Designing a minibinder against an Actinomycetes 2-hydroxy-acid oxidase

A protein surface that mixes greasy side chains with exposed polar groups poses a double problem: a binder must cover the former while replacing the hydrogen bonds that the latter made with water. This site on 2-hydroxy-acid oxidase from Actinomycetes spread that problem across strands, helices and loops.

The target sequence, possibly a single domain of the enzyme, was: MLTVGPPPAMAAAAPRLSGAVGRVFTGTSPTAWDPALRPFLADLVRPFGTGLREDLLVDGAGHSFGEMAEALLPDLVDDREPVDLLVLAYALHDLRLGRSTATHLSDRCPGRPAAFAVCDQGSAAPFTAVRLIESYFAGGACSRAVLLVVEQSALHYELAAPAPLPDRHTAVGLRFDTDGAPLTVRQRTAVEPAHVAAVLAAEVAALRGDRADTTLIACARLAGLLPPGIAHVVAAEGQPCTGVWYELATGRPEGLVLLAEYTPEVGVLSLSALDVPAPARPLADARAVAG

The starting minibinder, 83 residues long, was: GKSLKFTLETDAKDPKDNSVYNIYLFPSKKDGKLVLKPEVIKFSKGKPPEEVEDITNEIVKKALKDFSDDVLRNISPSVFDDN

Co-folded model of the target and the binder:
Amino acid sequence: MLTVGPPPAMAAAAPRLSGAVGRVFTGTSPTAWDPALRPFLADLVRPFGTGLREDLLVDGAGHSFGEMAEALLPDLVDDREPVDLLVLAYALHDLRLGRSTATHLSDRCPGRPAAFAVCDQGSAAPFTAVRLIESYFAGGACSRAVLLVVEQSALHYELAAPAPLPDRHTAVGLRFDTDGAPLTVRQRTAVEPAHVAAVLAAEVAALRGDRADTTLIACARLAGLLPPGIAHVVAAEGQPCTGVWYELATGRPEGLVLLAEYTPEVGVLSLSALDVPAPARPLADARAVAG
Amino acid sequence: GKSLKFTLETDAKDPKDNSVYNIYLFPSKKDGKLVLKPEVIKFSKGKPPEEVEDITNEIVKKALKDFSDDVLRNISPSVFDDN
């Protein structure tokens, strides 16, 4: 039955997860071979006293955030599905050096959405991004959003301070609509490493309640701190920002799905809870039974 | 601190010669309201990155205003609190 009319304009809807894709990128990239890239990167790193990774530039190694994120867009939306908001999220390890990735993606996304990046907070960034998306939906101006979580295993320049890089180039795309799996996001700040296990246990218990069909997807840092009595998946250590989202997108668990991420650099424990329904019966079967 | 970032390219006819501007918004809460501290970093060919305190480019001014207004309109101050 069609609804009599559209929902009221003031009826804000919470975002629901309606799509998730994850992809690891390998091989070479035409962007890495662009001769304009070297002088641009040289200018970017000069104030830090570091240099270029000439070996990676010669080999054409690595994939940009924009290339990876753009490759996922066709799997998340088509031309008839305008997007209102596009958010890019990544950890702080790129020293705040960047390209116009959000603008580039907006230009190539149906609906030419408002677009920005969430950064300067490590692996907490994607969870903050979901909270931002929740706020845009609550205001009524957004009914479809895309979150693109990205990380790289190669940078074409040396970091000013040594830091481990991810093991692989990974992007995860998440689509949010007014229809889909309901979700919530919780973030606890000022969580010292010694307190993480207790705070995690309390948050998991609160979010789980009495749901026996709960799966906890935890970042690698939390592997030794998981509360007992819950089915779990631990994200790969080499995917410090994309890991839990990649497991969500590729594992497709059903029931109550909890994501947990601890970001010691900023002292934040982030959680998301998604209520993923079992697949509906095929339309043909449903029509035959009702008919 | 935590930031939101919008990047644009402008200043030149040939896109390969454009400057790149990173507009950062650093949110905080004051008297229950969301407050945004902007920082603009400019990347120009042959120069080190520089903070722009007095924005003269009209495209960049509009982008900063539009980004800031959009965030203030749509984002609850509580997004940056414990929840």

Every structure and binding effect described here came from computation, not measurement. Each mutant was made from the best design so far, called the reference, and compared with it. All changes were in the binder.

The first mutant was K2N/F6Y/G46S. Binder K2 lay against target Q121, F6 grazed target T103 and A115, and the G46 backbone hydrogen-bonded to target D43. The mutant was predicted to bind worse. N2 and Y6 kept similar contacts, but S46 lost the bond, perhaps because serine restricted a loop shape that glycine allowed.

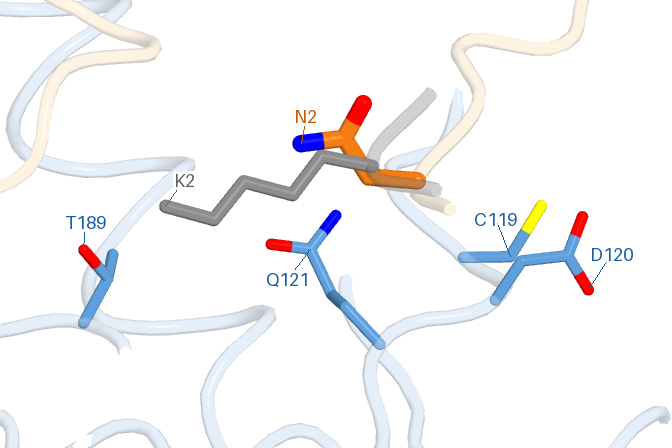
K2N is shown near target C119, D120, Q121 and T189, with the old side chain gray, the new one orange and target residues blue. The close-ups each come from a single predicted structure, whose polar contacts are dashed; the text follows the consensus of the predictions, so the two can differ.

In V71I/D81E, the original helix residue V71 brushed target Y136, and D81, in the binder's tail, bonded through its backbone to target R131. The modelled interface improved, and this mutant became the reference. I71 rested on target F116, while E81 kept the backbone bond. Isoleucine's extra carbon plausibly helped it reach the aromatic ring, although neither change was tested alone.

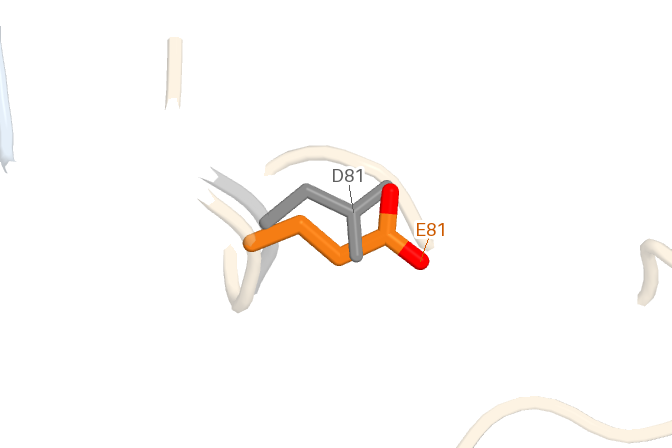
D81E is shown, with no target residue close enough to be drawn.

F43V/P49Y/E81N replaced a strand phenylalanine touching target F40 and L44, a loop proline touching target L44 and P47, and the glutamate bonded to target R131. It was expected to be a far weaker binder. The pose shifted, V43 and N81 made only glancing contacts, and Y49 found no steady partner. Lost hydrophobic packing probably contributed.

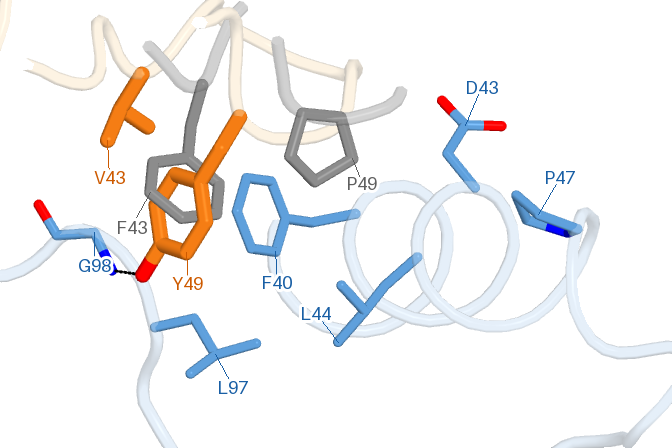
F43V and P49Y are shown with target F40, D43, L44, P47, L97 and G98.

Next came L4Y/F80Q. Binder L4 sat loosely by target F116, A117, V118 and L132, and F80 covered target T128 and L132. The pair was predicted to impair binding severely, and no reliable bound arrangement emerged. Tyrosine may have crowded the nonpolar patch, or glutamine may have been too polar to cover it.

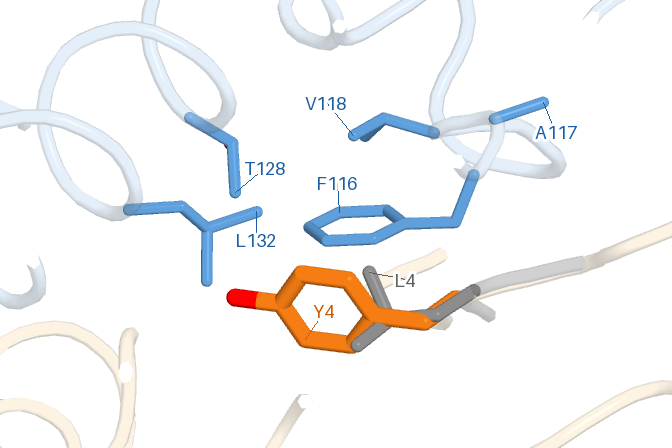
L4Y is laid onto the earlier pose beside target F116, A117, V118, T128 and L132.

V79Y/D82E altered the tail, where V79 nestled against target R131 and L132, and D82 touched target R188 and hydrogen-bonded to T189. The modelled interface deteriorated sharply. Y79 added bonds to the target backbone, but E82 scarcely reached T189, and binder N83 lost its backbone pairing with target Q187. The larger side chains may have displaced the end of the tail.

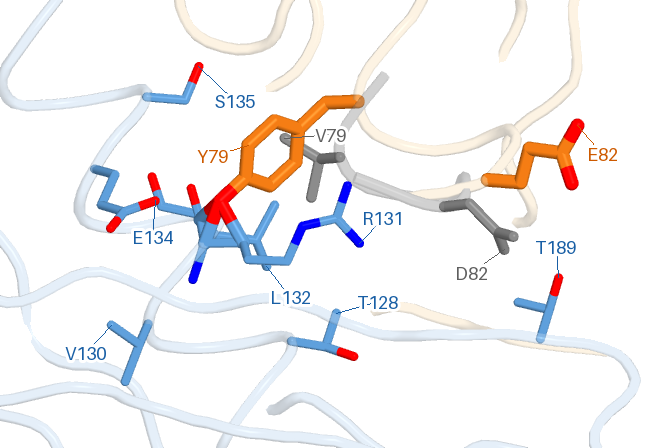
V79Y and D82E are shown with target residues including R131, L132, S135 and T189.

K2R/K45L replaced two loop lysines, one against target Q121 and the other just reaching target D43. This mutant was predicted to bind far worse and could not be placed with confidence. Those modest contacts did not explain so large an effect.

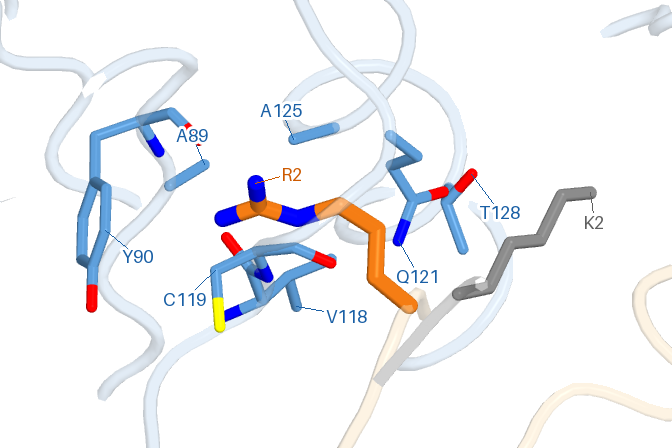
K2R is laid onto the earlier pose near target Y90, V118, C119 and Q121.

P49V/F80L/N83D changed the proline on target L44 and P47, the phenylalanine on target T128 and L132, and the terminal asparagine bonded to target V185, R186 and Q187. A much weaker binder was expected, and its pose was uncertain. Aspartate lacks asparagine's side-chain hydrogen-bond donor, and leucine offers less surface than phenylalanine; either could have mattered, as could losing proline's rigidity.

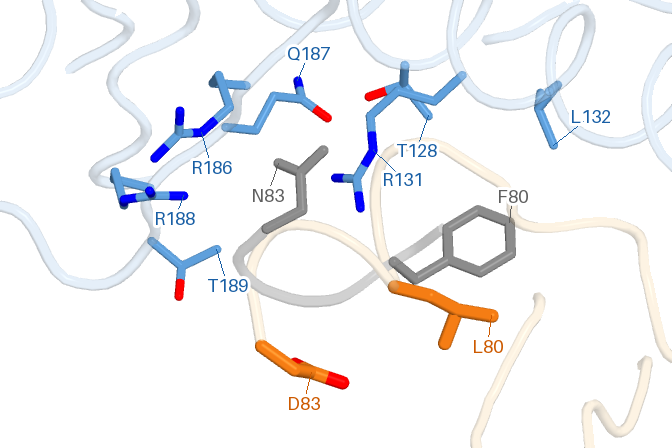
N83D and F80L are laid onto the earlier pose near target T128, L132, R186 and Q187.

In K45N/N74S, the old lysine skimmed target D43, while helix residue N74 leaned on target Y136 and bonded through its backbone to S135. The changes were predicted to impair binding greatly, leaving no dependable model of the complex. Serine may have been too short to cover Y136, though K45 had also been replaced in an earlier poor mutant.

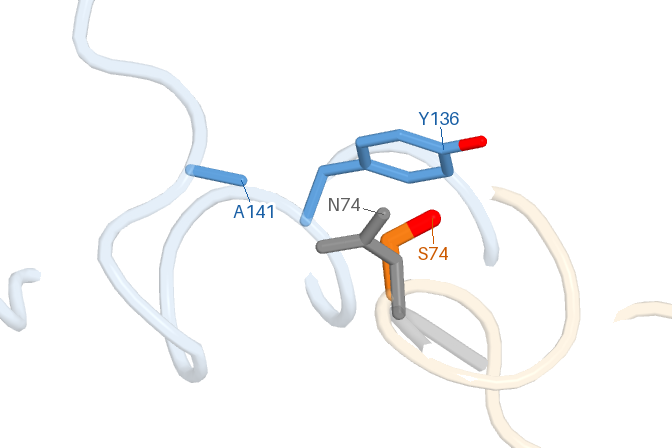
N74S is laid onto the earlier pose beside target Y136 and A141.

K47G/N74M changed the same asparagine, together with another loop lysine lightly touching target D43. The modelled interface deteriorated. M74 reached target Y136, G139 and A141 but lost the S135 bond, and the pose moved, breaking the bonds from binder S3 to target C119 and D120. The added packing apparently did not compensate.

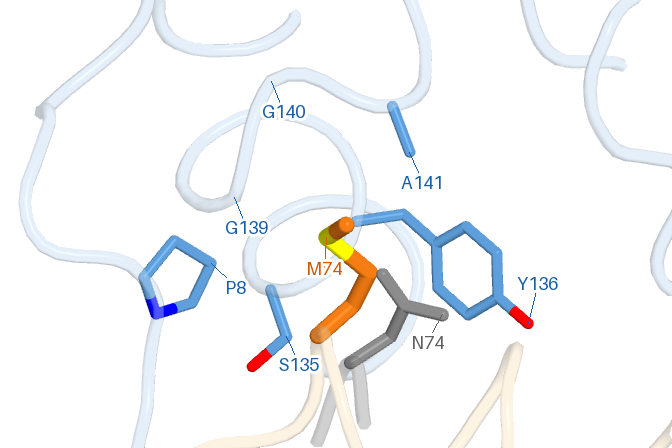
N74M is shown with target residues including S135, Y136, G139 and A141.

T10S/F67W/D82S involved a strand threonine without a steady partner, a helix phenylalanine on target F116, and the aspartate bonded to target T189. The mutant was predicted to bind better and became the reference. S10 bonded to the backbone of target A115, W67 stayed on F116, and S82 bonded to the backbone of target Q187 and T189.

The pose also shifted, sliding the binder's opening segment along the target by four residues. Binder T7 now paired with target C119, as S3 had at the start, and E9 took over from K5 at target A117. Binder D11 met target residues 100 to 103, and L4 moved to target Q187 and T189. Small hydroxyl side chains plausibly suited close approach to the target backbone, but no single change could be credited.

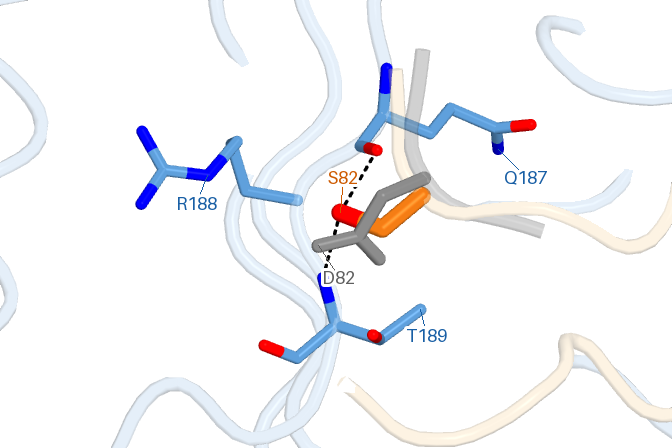
D82S is shown with target Q187, R188 and T189.

S10A/A12D/N22D changed three strand residues: the serine bonded to target A115, an alanine with no lasting contact, and an asparagine grazing target R99. It was expected to be a weaker binder. A10 lost the hydrogen bond, neither aspartate gained a firm partner, and binder L8 left target V118. Removing the hydroxyl was a likely contributor.

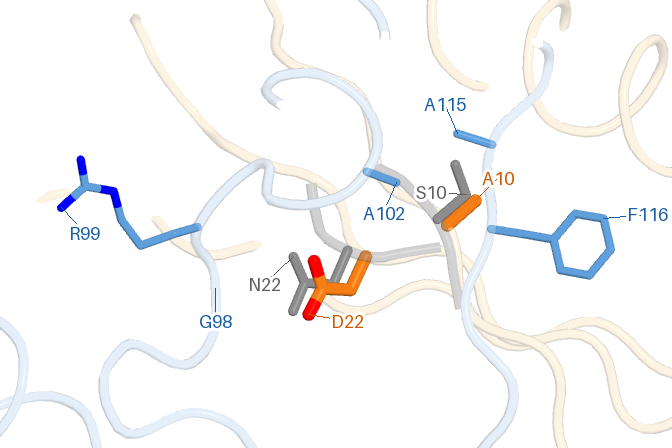
S10A and N22D are shown with target G98, R99, A102, A115 and F116.

Before K2R/S10V/D11N, the K2 backbone bonded to target T189, S10 to target A115, and D11 to the backbone of target T101, A102 and T103. This mutant was predicted to bind worse. R2 kept its bond, and V10 traded the A115 bond for packing on target F116. N11 still engaged the target backbone but lost the other bonds to T103, and binder I71 came off F116. Nonpolar contact seemed a poor substitute for the polar bonds here.

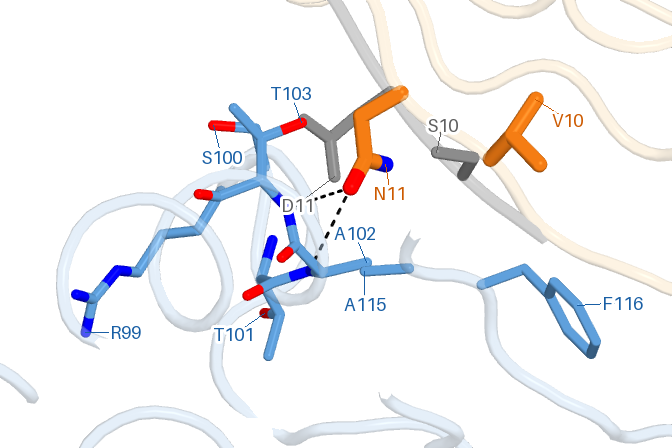
D11N and S10V are shown with target R99 through T103, A115 and F116.

D11K/P48E replaced that same aspartate and a loop proline brushing target D43. The changes were predicted to impair binding. E48 touched target P47, but K11 made only faint contacts, and binder S10 lost its bond to A115. Backbone NH groups at the start of a helix, as at target T101 to T103, favor an acceptor, especially a negative one, which could explain why neither lysine nor asparagine appeared to match aspartate.

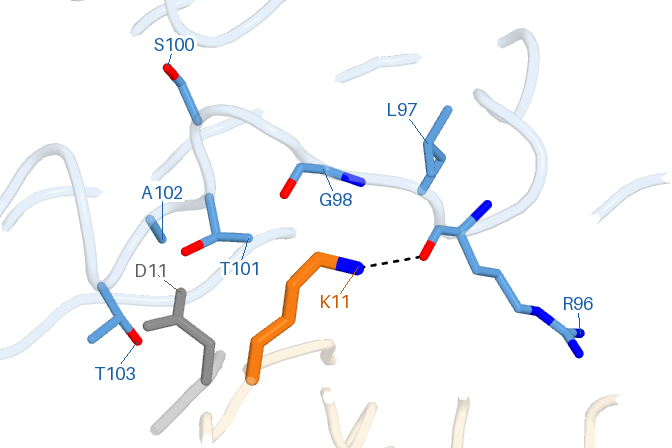
D11K is shown with target residues including G98, S100, T101, A102 and T103.

In P49V/W67Y/I75Y, the proline by now only grazed target L44, the tryptophan lay on target F116, and the isoleucine spanned target L132 and Y136. The modelled interface deteriorated greatly. V49 and Y67 had no stable contacts, and Y75 kept only L132. The tyrosines probably fitted this hydrophobic surface poorly, despite being aromatic.

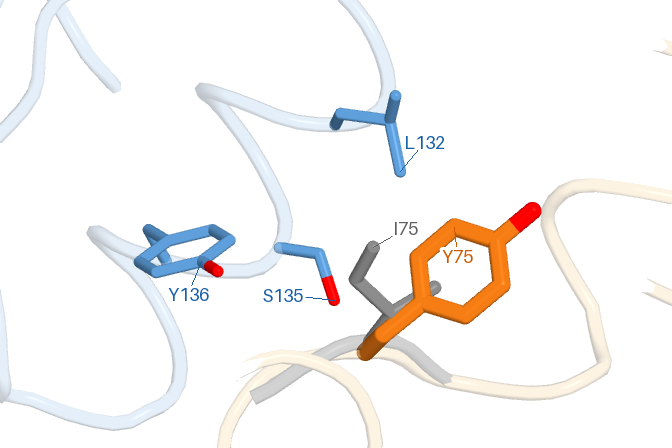
I75Y is shown with target L132, S135 and Y136.

L8K/E81W changed a strand leucine covering target F116 and V118, and the glutamate whose backbone bonded to target R131. A far weaker binder was expected. In a shifted pose, W81 packed widely, including against target Q121, V266 and V268, while K8 merely skimmed target T103. Placing a charge at a hydrophobic position probably cost more than the tryptophan returned, or the tryptophan itself pulled the binder out of place.

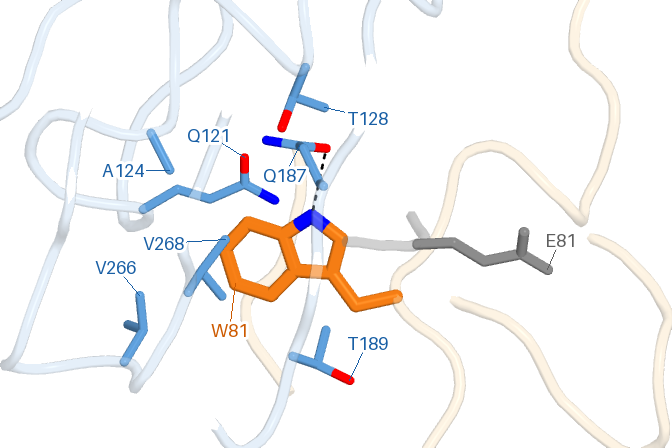
E81W is shown with the old binder laid onto the new pose, near target Q121, Q187, T189, V266 and V268.

V20Q/P48R replaced a strand valine lying along target G98, R99 and S100, and the proline near target D43. Predicted binding was about the same, so the reference stayed. Q20 bonded to the S100 backbone, and R48 formed a salt bridge with D43. The cost of desolvating and ordering these flexible side chains may have cancelled the gains.

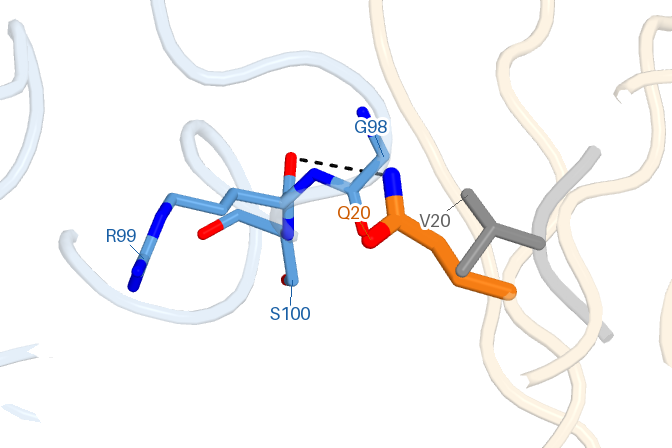
V20Q is shown with target G98, R99 and S100.

The best design overall carried T10S/F67W/V71I/D81E/D82S. It was predicted to bind far better than the start, with a confidently modelled interface.

Its sequence was: GKSLKFTLESDAKDPKDNSVYNIYLFPSKKDGKLVLKPEVIKFSKGKPPEEVEDITNEIVKKALKDWSDDILRNISPSVFESN

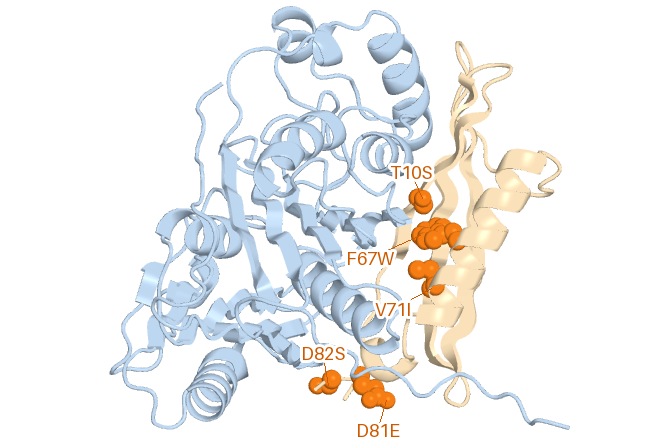
The whole final complex is shown with the target pale blue, the binder pale orange and the side chains that differ from the start as orange spheres.

The predictions favored a binder strand paired with target A117 and C119 through positions 9 and 7, followed by a small hydroxyl at 10 and an aspartate at 11 to meet exposed target backbone. They favored hydrophobic cover for target F116, V118, L132 and Y136, supplied by binder F6, L8, W67, I71, I75 and V79. They also favored keeping binder N74 beside target Y136, retaining F80, and ending with compact polar residues, S82 and N83, along target V185 to T189.

Because the changes came in groups, these preferences remained inferences. The models disfavored mutants with lysine at binder 8 or 11, nonpolar residues at 10, tyrosine at 67, 75 or 79, or a replacement for K45. New contacts elsewhere did not improve predicted binding when they came at the expense of this hydrophobic cover and backbone bonding.